Scientist: The target is a glycosyl transferase family 28 C-terminal domain-containing protein from Rhodobacterales: MLAVRGCVETAPEIAISEPDPELNFVRGYRNAADECQLVGETAFTVDFLDYAADLVACPTGSEAMASLMAETGALVITQTNSFSLFSIPYR

The starting design is an 88-residue minibinder: SEQFLYDLLERSMEEAGLSERKKRVARREVEEYKDKLFRIARVLIEKKLSELAGLGLSPSEREAIARATAMAQAQKFMKFIIKRALEQ

Predicted complex (target, then binder):
């Protein structure tokens, strides 16, 4: 059951955060401990990319999400099951 | 290929009438963002070919689709580069 590849299975365990398979996390966005993640290019994210911006995924409803919004003024552009996505313009 | 990208850059800068200073900015911006362009183009090509897999495309048809997709992305990228250089 734990060996289910990435779903996955999904599994009905909502209390445990599961990786969303359409996202590819590169690194913590503001620092290595940031729960908001810089996301890479995938079939899902390619529709939201901007050459002049980072695409960032925060756990929905987290303090990390709230602080990112306060620091950048960014609005949610789309969501996955567990994450809210933001386009953060470079400087 | 990178050669095509730089040929497109020179043409785009001439069409936009950039000063020599703004041309230097544009060239630097291409160096900074070209890897992101290549990653995006690769993902879009793979996505489009996957969506069309049921059509039984020949190798030459797949190549034509990939080339058209890459061209569209390169043109979009150049609009971004020129816009940024004009804002400098």
């Amino acid at each position: 059951m734990l060996a289910v590849r990435g779903c996955v299975e999904t599994a009905p365990e909502i209390a445990i955060s599961e990786p969303d398979p359409e996202l590819n996390f590169v690194r913590g966005y503001r620092n290595a401990a940031d729960e908001c993640q810089l996301v890479g290019e995938t079939a899902f994210t390619v529709d939201f990319l901007d050459y002049a911006a980072d695409l960032v995924a925060c756990p929905t409803g987290s303090e990390a999400m709230a602080s990112l919004m306060a620091e950048t003024g960014a609005l949610v552009i789309t969501q996955t099951n567990s994450f809210s996505l933001f386009s953060i313009p470079y400087r | 290929s990178e050669q095509f990208l730089y040929d497109l850059l020179e043409r785009s800068m001439e069409e936009a009438g950039l000063s020599e200073r703004k041309k230097r900015v544009a060239r630097r911006e291409v160096e900074e963002y070209k890897d992101k362009l290549f990653r995006i183009a690769r993902v879009l090509i793979e996505k489009k070919l996957s969506e069309l897999a049921g059509l039984g495309l020949s190798p030459s048809e797949r190549e034509a689709i990939a080339r058209a997709t890459a061209m569209a992305q390169a043109q979009k990228f150049m609009k971004f580069i020129i816009k940024r250089a004009l804002e400098q």

Where do they meet?

Colleague: All the structures and binding effects here are computed predictions rather than measurements. The target's site is mostly loop: E41, T42, A43, L49, D50, Y51, A52 and Y90, joined by helical V46 and D47 and strand residue A53. The binder's second helix runs across this surface, while its third meets target Y51 and A52. Each step is compared with the baseline, the best design so far.

Scientist: Will the target be bound less tightly after the binder substitution Y33I?

Colleague: Yes, far less tightly, by prediction. Binder Y33, on helix 2, rests against target Y90, and with isoleucine there is no reliable bound arrangement. A side chain that branches so near the backbone may fit poorly there. Y33 stays.

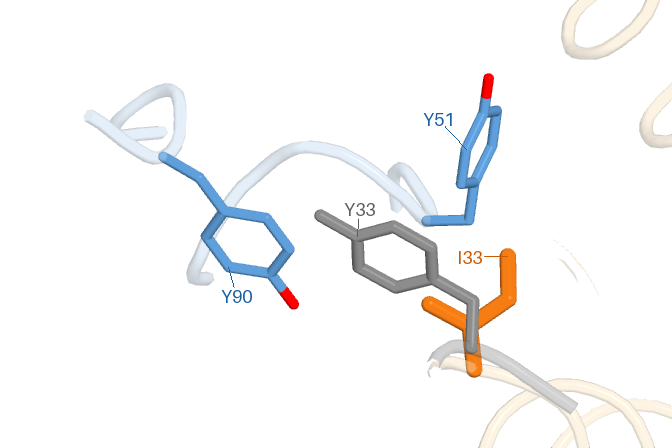
Y33I near target Y51 and Y90, with the old side chain gray, the new one orange and target residues blue. Only one of the repeated predictions is pictured each time, with dashes for its possible hydrogen bonds; some don't hold up in repeat predictions, and the text doesn't count them.

Scientist: Does K36F improve binding?

Colleague: No, it makes predicted binding far worse. From helix 2, binder K36 hydrogen-bonds to target Y90 and the backbone of D50 and A53, while lying against Y51. Phenylalanine's side chain cannot donate those bonds, which probably explains why the variant cannot be placed with confidence. The baseline stands.

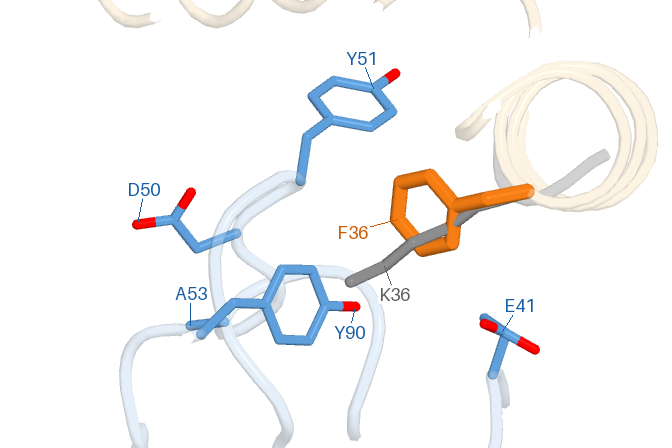
K36F laid onto the earlier design's pose, with target E41, D50, Y51, A53 and Y90.

Scientist: Would V43K/L44K/G56P be preferred over the baseline?

Colleague: No, the baseline is expected to bind far better. On binder helix 2, V43 touches target E41, T42 and V46, and L44 also meets V46. Binder G56 is in a loop without steady target contact. The variant's position on the target is uncertain, and no single substitution can be blamed. None carries forward.

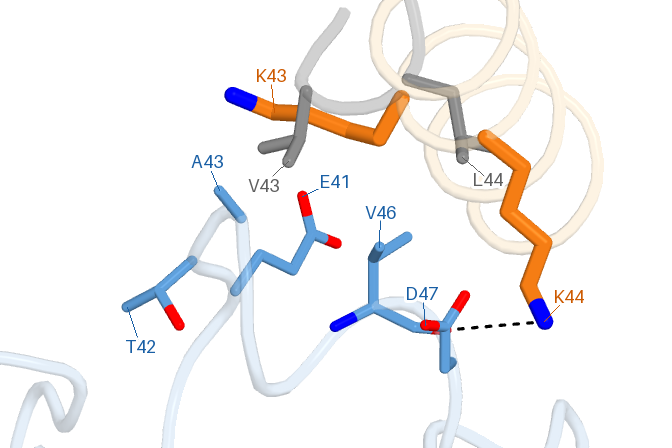
V43K and L44K with target E41, T42, A43, V46 and D47.

Scientist: Y33H: keep or toss, binding-wise?

Colleague: Keep; predicted binding improves. Histidine sits against target Y90 as tyrosine does. The smaller polar ring may suit the spot better, though the contacts alone don't explain the gain. H33 joins the baseline.

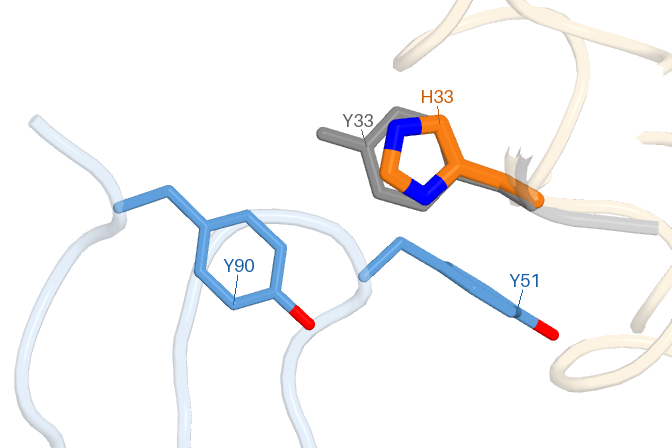
Y33H beside target Y51 and Y90.

Scientist: Does R11K leave binding unchanged?

Colleague: Yes, essentially unchanged in the prediction. The substitution preserves a positive charge on binder helix 1, where neither residue has a lasting contact with the target. The baseline keeps R11.

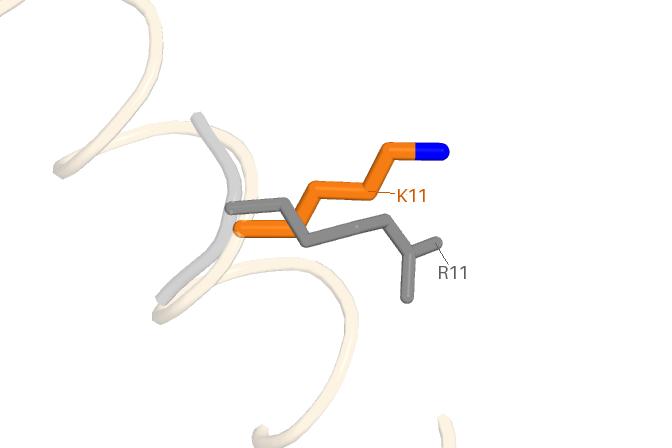
R11K, with no target residue close enough to draw.

Scientist: Will the target be bound less tightly after K36N?

Colleague: Yes, computed binding is far weaker, and no dependable complex emerges. Asparagine can form hydrogen bonds, but it is short and neutral. It may be unable to bridge target Y90 and the D50 and A53 backbone as lysine does. K36 stays.

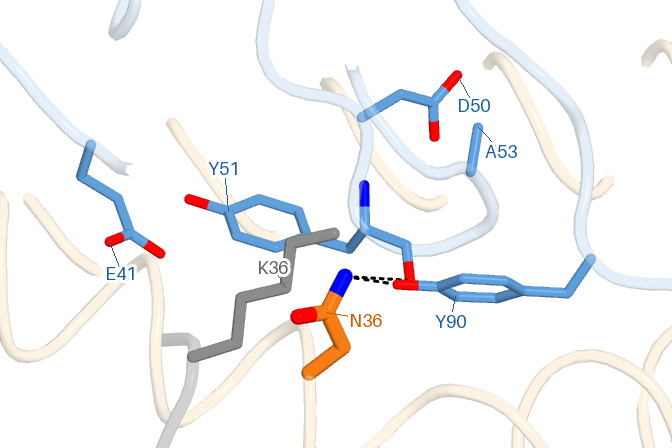
K36N with target E41, D50, Y51, A53 and Y90.

Scientist: Does K36W improve binding?

Colleague: No, modelled binding is far worse, so it is dropped. Again the bound arrangement is unresolved. Tryptophan has a hydrogen-bond donor, but its rigid, bulky ring is probably a poor replacement for a flexible chain reaching to the target's backbone.

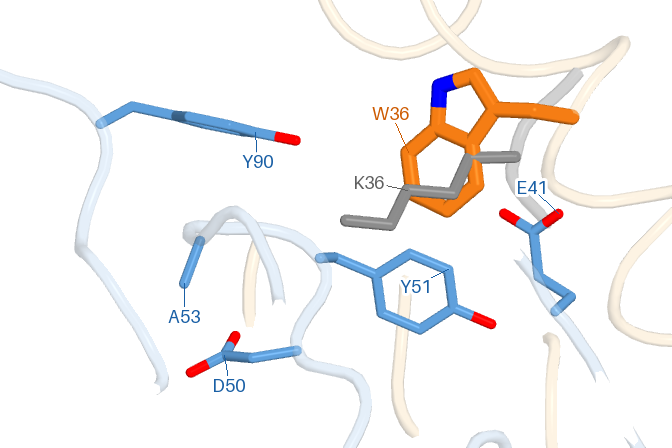
K36W laid onto the earlier design's pose, with target E41, D50, Y51, A53 and Y90.

Scientist: Would L37F/L44K/R62K be preferred for engaging the target?

Colleague: No, the baseline is predicted to bind better, and it stays. On helix 2, binder L37 lies against target Y51, whereas F37 only grazes it. Binder K44 preserves the contact with target V46 and adds a salt bridge to D47. Position 62, on helix 3, has no steady target contact either way. Poorer packing at Y51 may outweigh the new bridge, but the effects aren't separated.

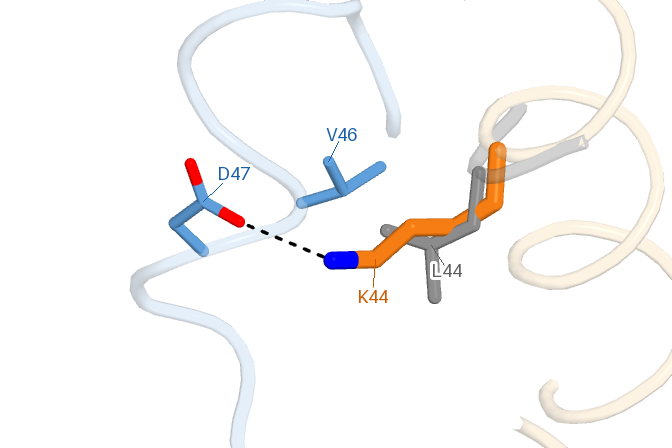
L44K with target V46 and D47.

Scientist: H33R: keep or toss?

Colleague: Either; predicted binding is about the same, so H33 remains. Arginine also leans on target Y90, suggesting that a ring isn't required. Tyrosine, histidine and arginine all offer a flat group with polar atoms, which isoleucine lacks.

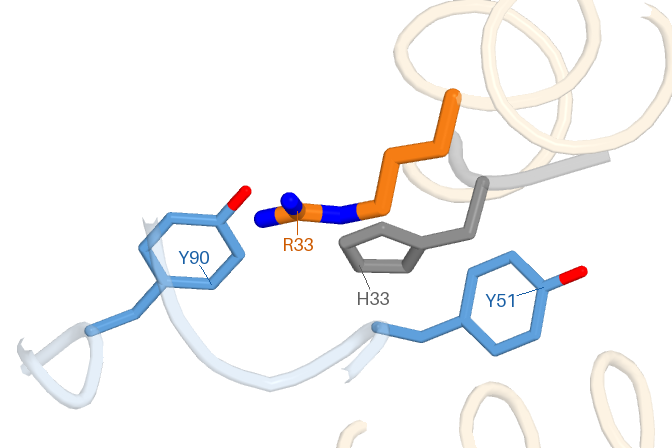
H33R beside target Y51 and Y90.

Scientist: Does L37F/L44K/F80T leave binding unchanged?

Colleague: No, computed binding goes up, and all three enter the baseline. Binder F37 now packs against target Y51, and K44 touches target V46 and pairs with D47. On helix 3, T80 retains phenylalanine's contacts with target Y51 and A52. Since L37F/L44K does worse alongside R62K with F80 in place, a smaller residue at 80 may make room for F37 around Y51.

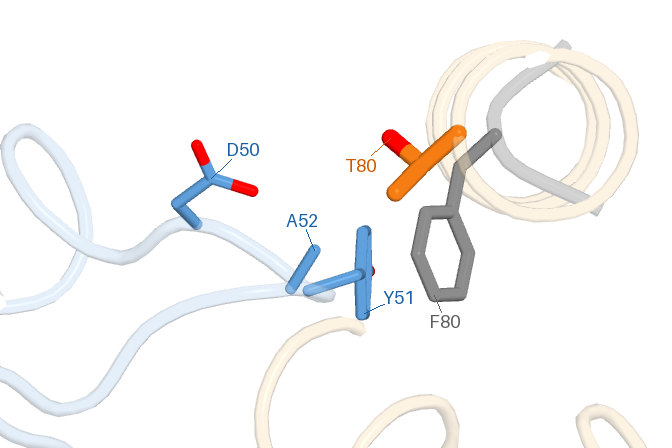
F80T with target D50, Y51 and A52.

Scientist: Will the target be bound less tightly after Q73E?

Colleague: No, it is predicted to be bound more tightly. Binder Q73, on helix 3, hydrogen-bonds to target Y51; glutamate keeps that bond and also presses against the tyrosine. Its carboxylate may be a stronger acceptor for the hydroxyl. The gain comes despite losing the salt bridge between binder K44 and target D47. E73 carries forward.

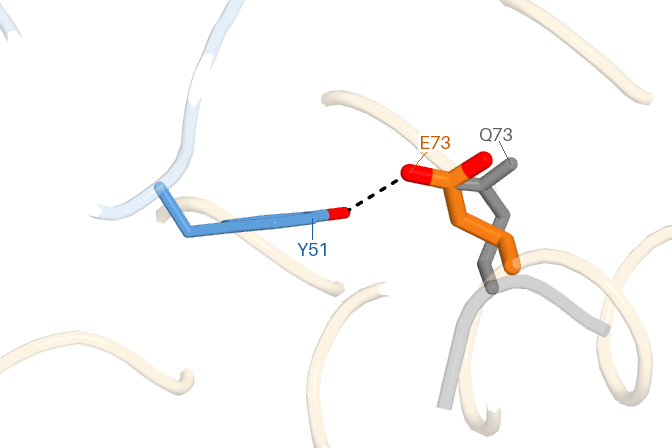
Q73E beside target Y51.

Scientist: Does K36V improve binding?

Colleague: No, it makes modelled binding far worse. Valine still touches target Y51, and binder I40 picks up a contact with target V46 that the current baseline lacks. But the hydrogen bonds to target D50, A53 and Y90 vanish, suggesting that packing cannot replace lysine's polar tip. K36 stays.

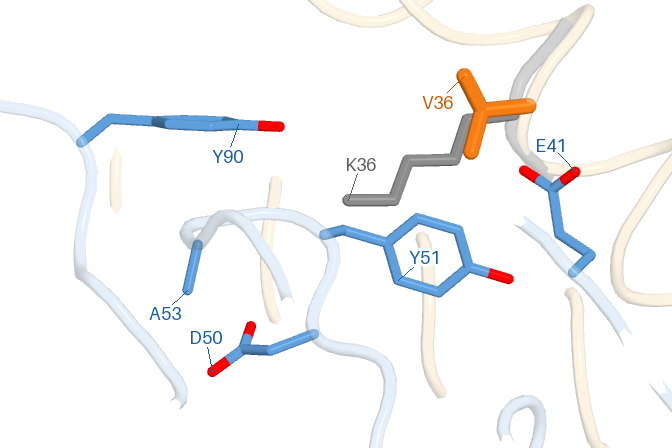
K36V with target E41, D50, Y51, A53 and Y90.

Scientist: Would F37W/E73M/T80V be preferred over the baseline?

Colleague: No, the baseline binds far better in the prediction and is retained. All three baseline residues touch target Y51, while the variant has no trustworthy placement. Tryptophan adds bulk, methionine removes the carboxylate, and valine swaps a hydroxyl for a methyl. Any of these could contribute.

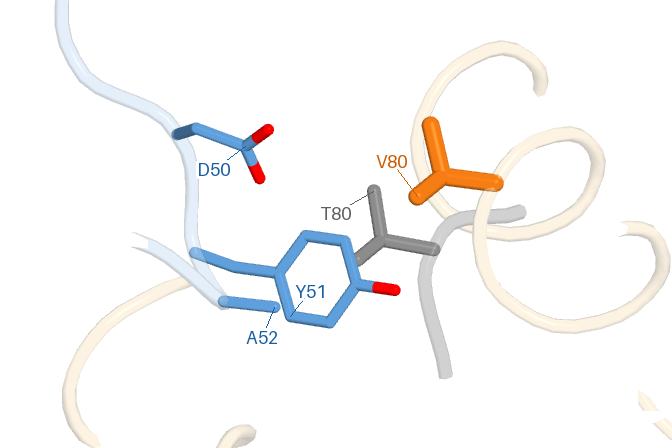
T80V with target D50, Y51 and A52.

Scientist: T80F on its own: keep or toss?

Colleague: Toss; predicted binding worsens. Phenylalanine still meets target Y51 and A52, but binder H33 loses contact with target Y90, and binder R84 loses its baseline contact with target A52. This reversal isolates a benefit of threonine here. The larger ring may nudge other binder residues away from the target.

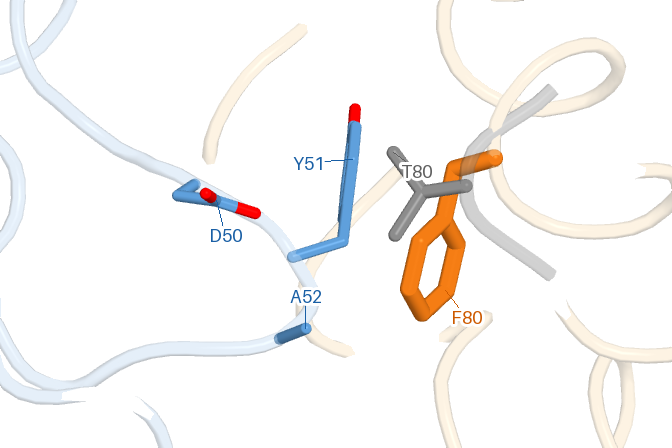
T80F with target D50, Y51 and A52.

Scientist: Does V30F leave binding unchanged?

Colleague: Yes, computed binding is about the same. Neither residue at this helix 2 position steadily engages the target. Binder R84 gains a contact with target Y90, without evident benefit. V30 stays.

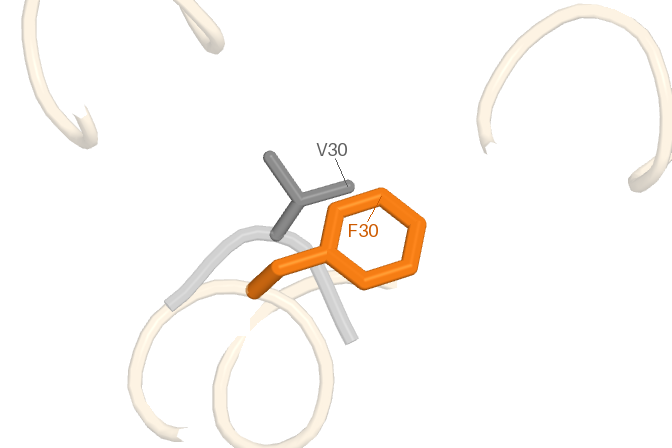
V30F, with no target residue near enough to show.

Scientist: Will the target be bound less tightly after E73H?

Colleague: Yes, far less tightly, as modelled, so E73 remains. Histidine both hydrogen-bonds to target Y51 and rests against it, like glutamate, so the contacts don't explain the drop. Charge or the geometry of the bond may matter.

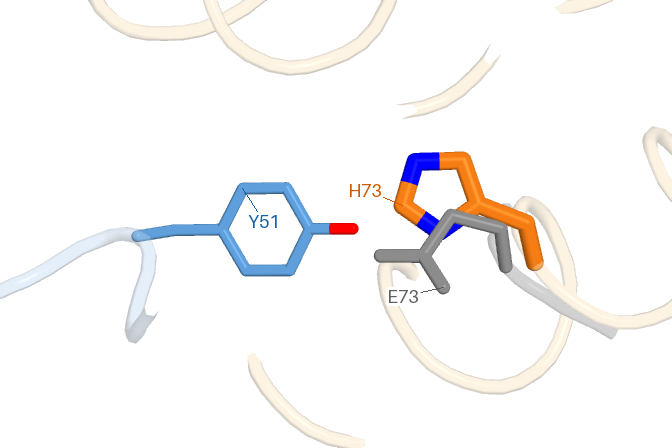
E73H beside target Y51.

Scientist: Does V43F improve binding?

Colleague: No, binding is expected to be far worse. Phenylalanine keeps valine's contacts with target E41, T42 and V46, but binder K47 loses both its packing against target A43 and its hydrogen bond to that backbone. The ring may prop this part of helix 2 away from the loop. V43 stays.

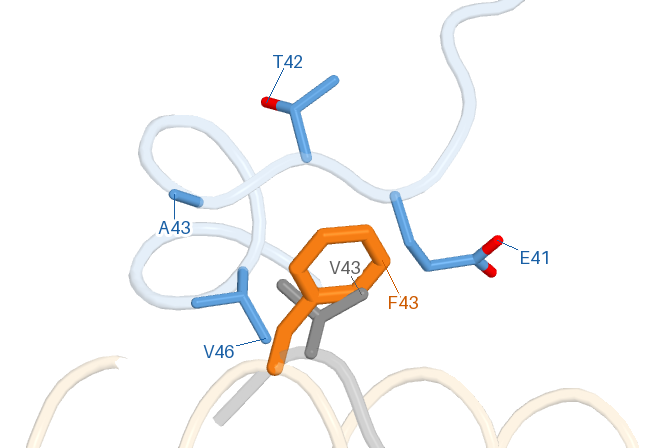
V43F with target E41, T42, A43 and V46.

Scientist: Would E73F be preferred for engaging the target?

Colleague: No, the baseline is predicted to bind far better. Phenylalanine gives up the hydrogen bond to target Y51 and finds no stable target contact. Binder F37 and I40 also lose Y51, while binder H33 and I81 now touch it. That suggests the packing around the tyrosine rearranges without its polar partner. E73 is retained.

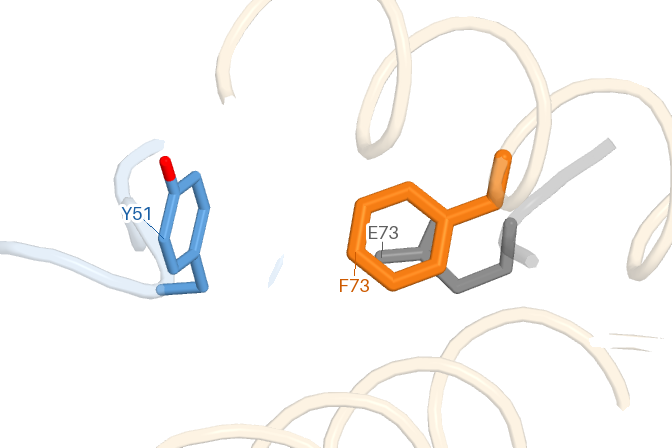
E73F beside target Y51.

Scientist: Which design is best overall?

Colleague: The one carrying Y33H/L37F/L44K/Q73E/F80T. It is predicted to bind far better than the start, with a confidently modelled interface. Its sequence is: SEQFLYDLLERSMEEAGLSERKKRVARREVEEHKDKFFRIARVKIEKKLSELAGLGLSPSEREAIARATAMAEAQKFMKTIIKRALEQ

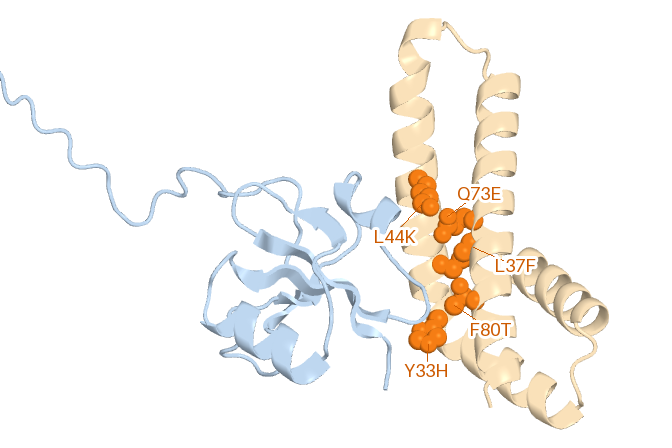
The whole final complex, with the target pale blue, the binder pale orange and side chains that differ from the start as orange spheres.

Scientist: So what does this target want from a binder?

Colleague: The predictions favor surrounding target Y51 with both packing and well-placed polar groups. Binder F37, I40 and F77 supply nonpolar surfaces, while glutamate is the best hydrogen-bond partner tried at 73. Lysine at 36 lies along the same tyrosine and bonds to target Y90 and the D50 and A53 backbone; every replacement tried is far worse. With F37 present, threonine beats phenylalanine at 80, near where binder R84 meets target A52. At binder 33, histidine or arginine suits target Y90.

Further along helix 2, they favor compact V43 against target E41, T42 and V46. Binder R39 and K47 form salt bridges to target E41 and D47 respectively, though neither is varied. Binder K44 touches target V46, but its own benefit, like that of F37, is never isolated.

The predictions argue against isoleucine at 33, histidine or phenylalanine at 73, and phenylalanine at 43 or 80. Those last two keep their own contacts while other binder residues lose theirs, so added bulk is best judged across the whole interface.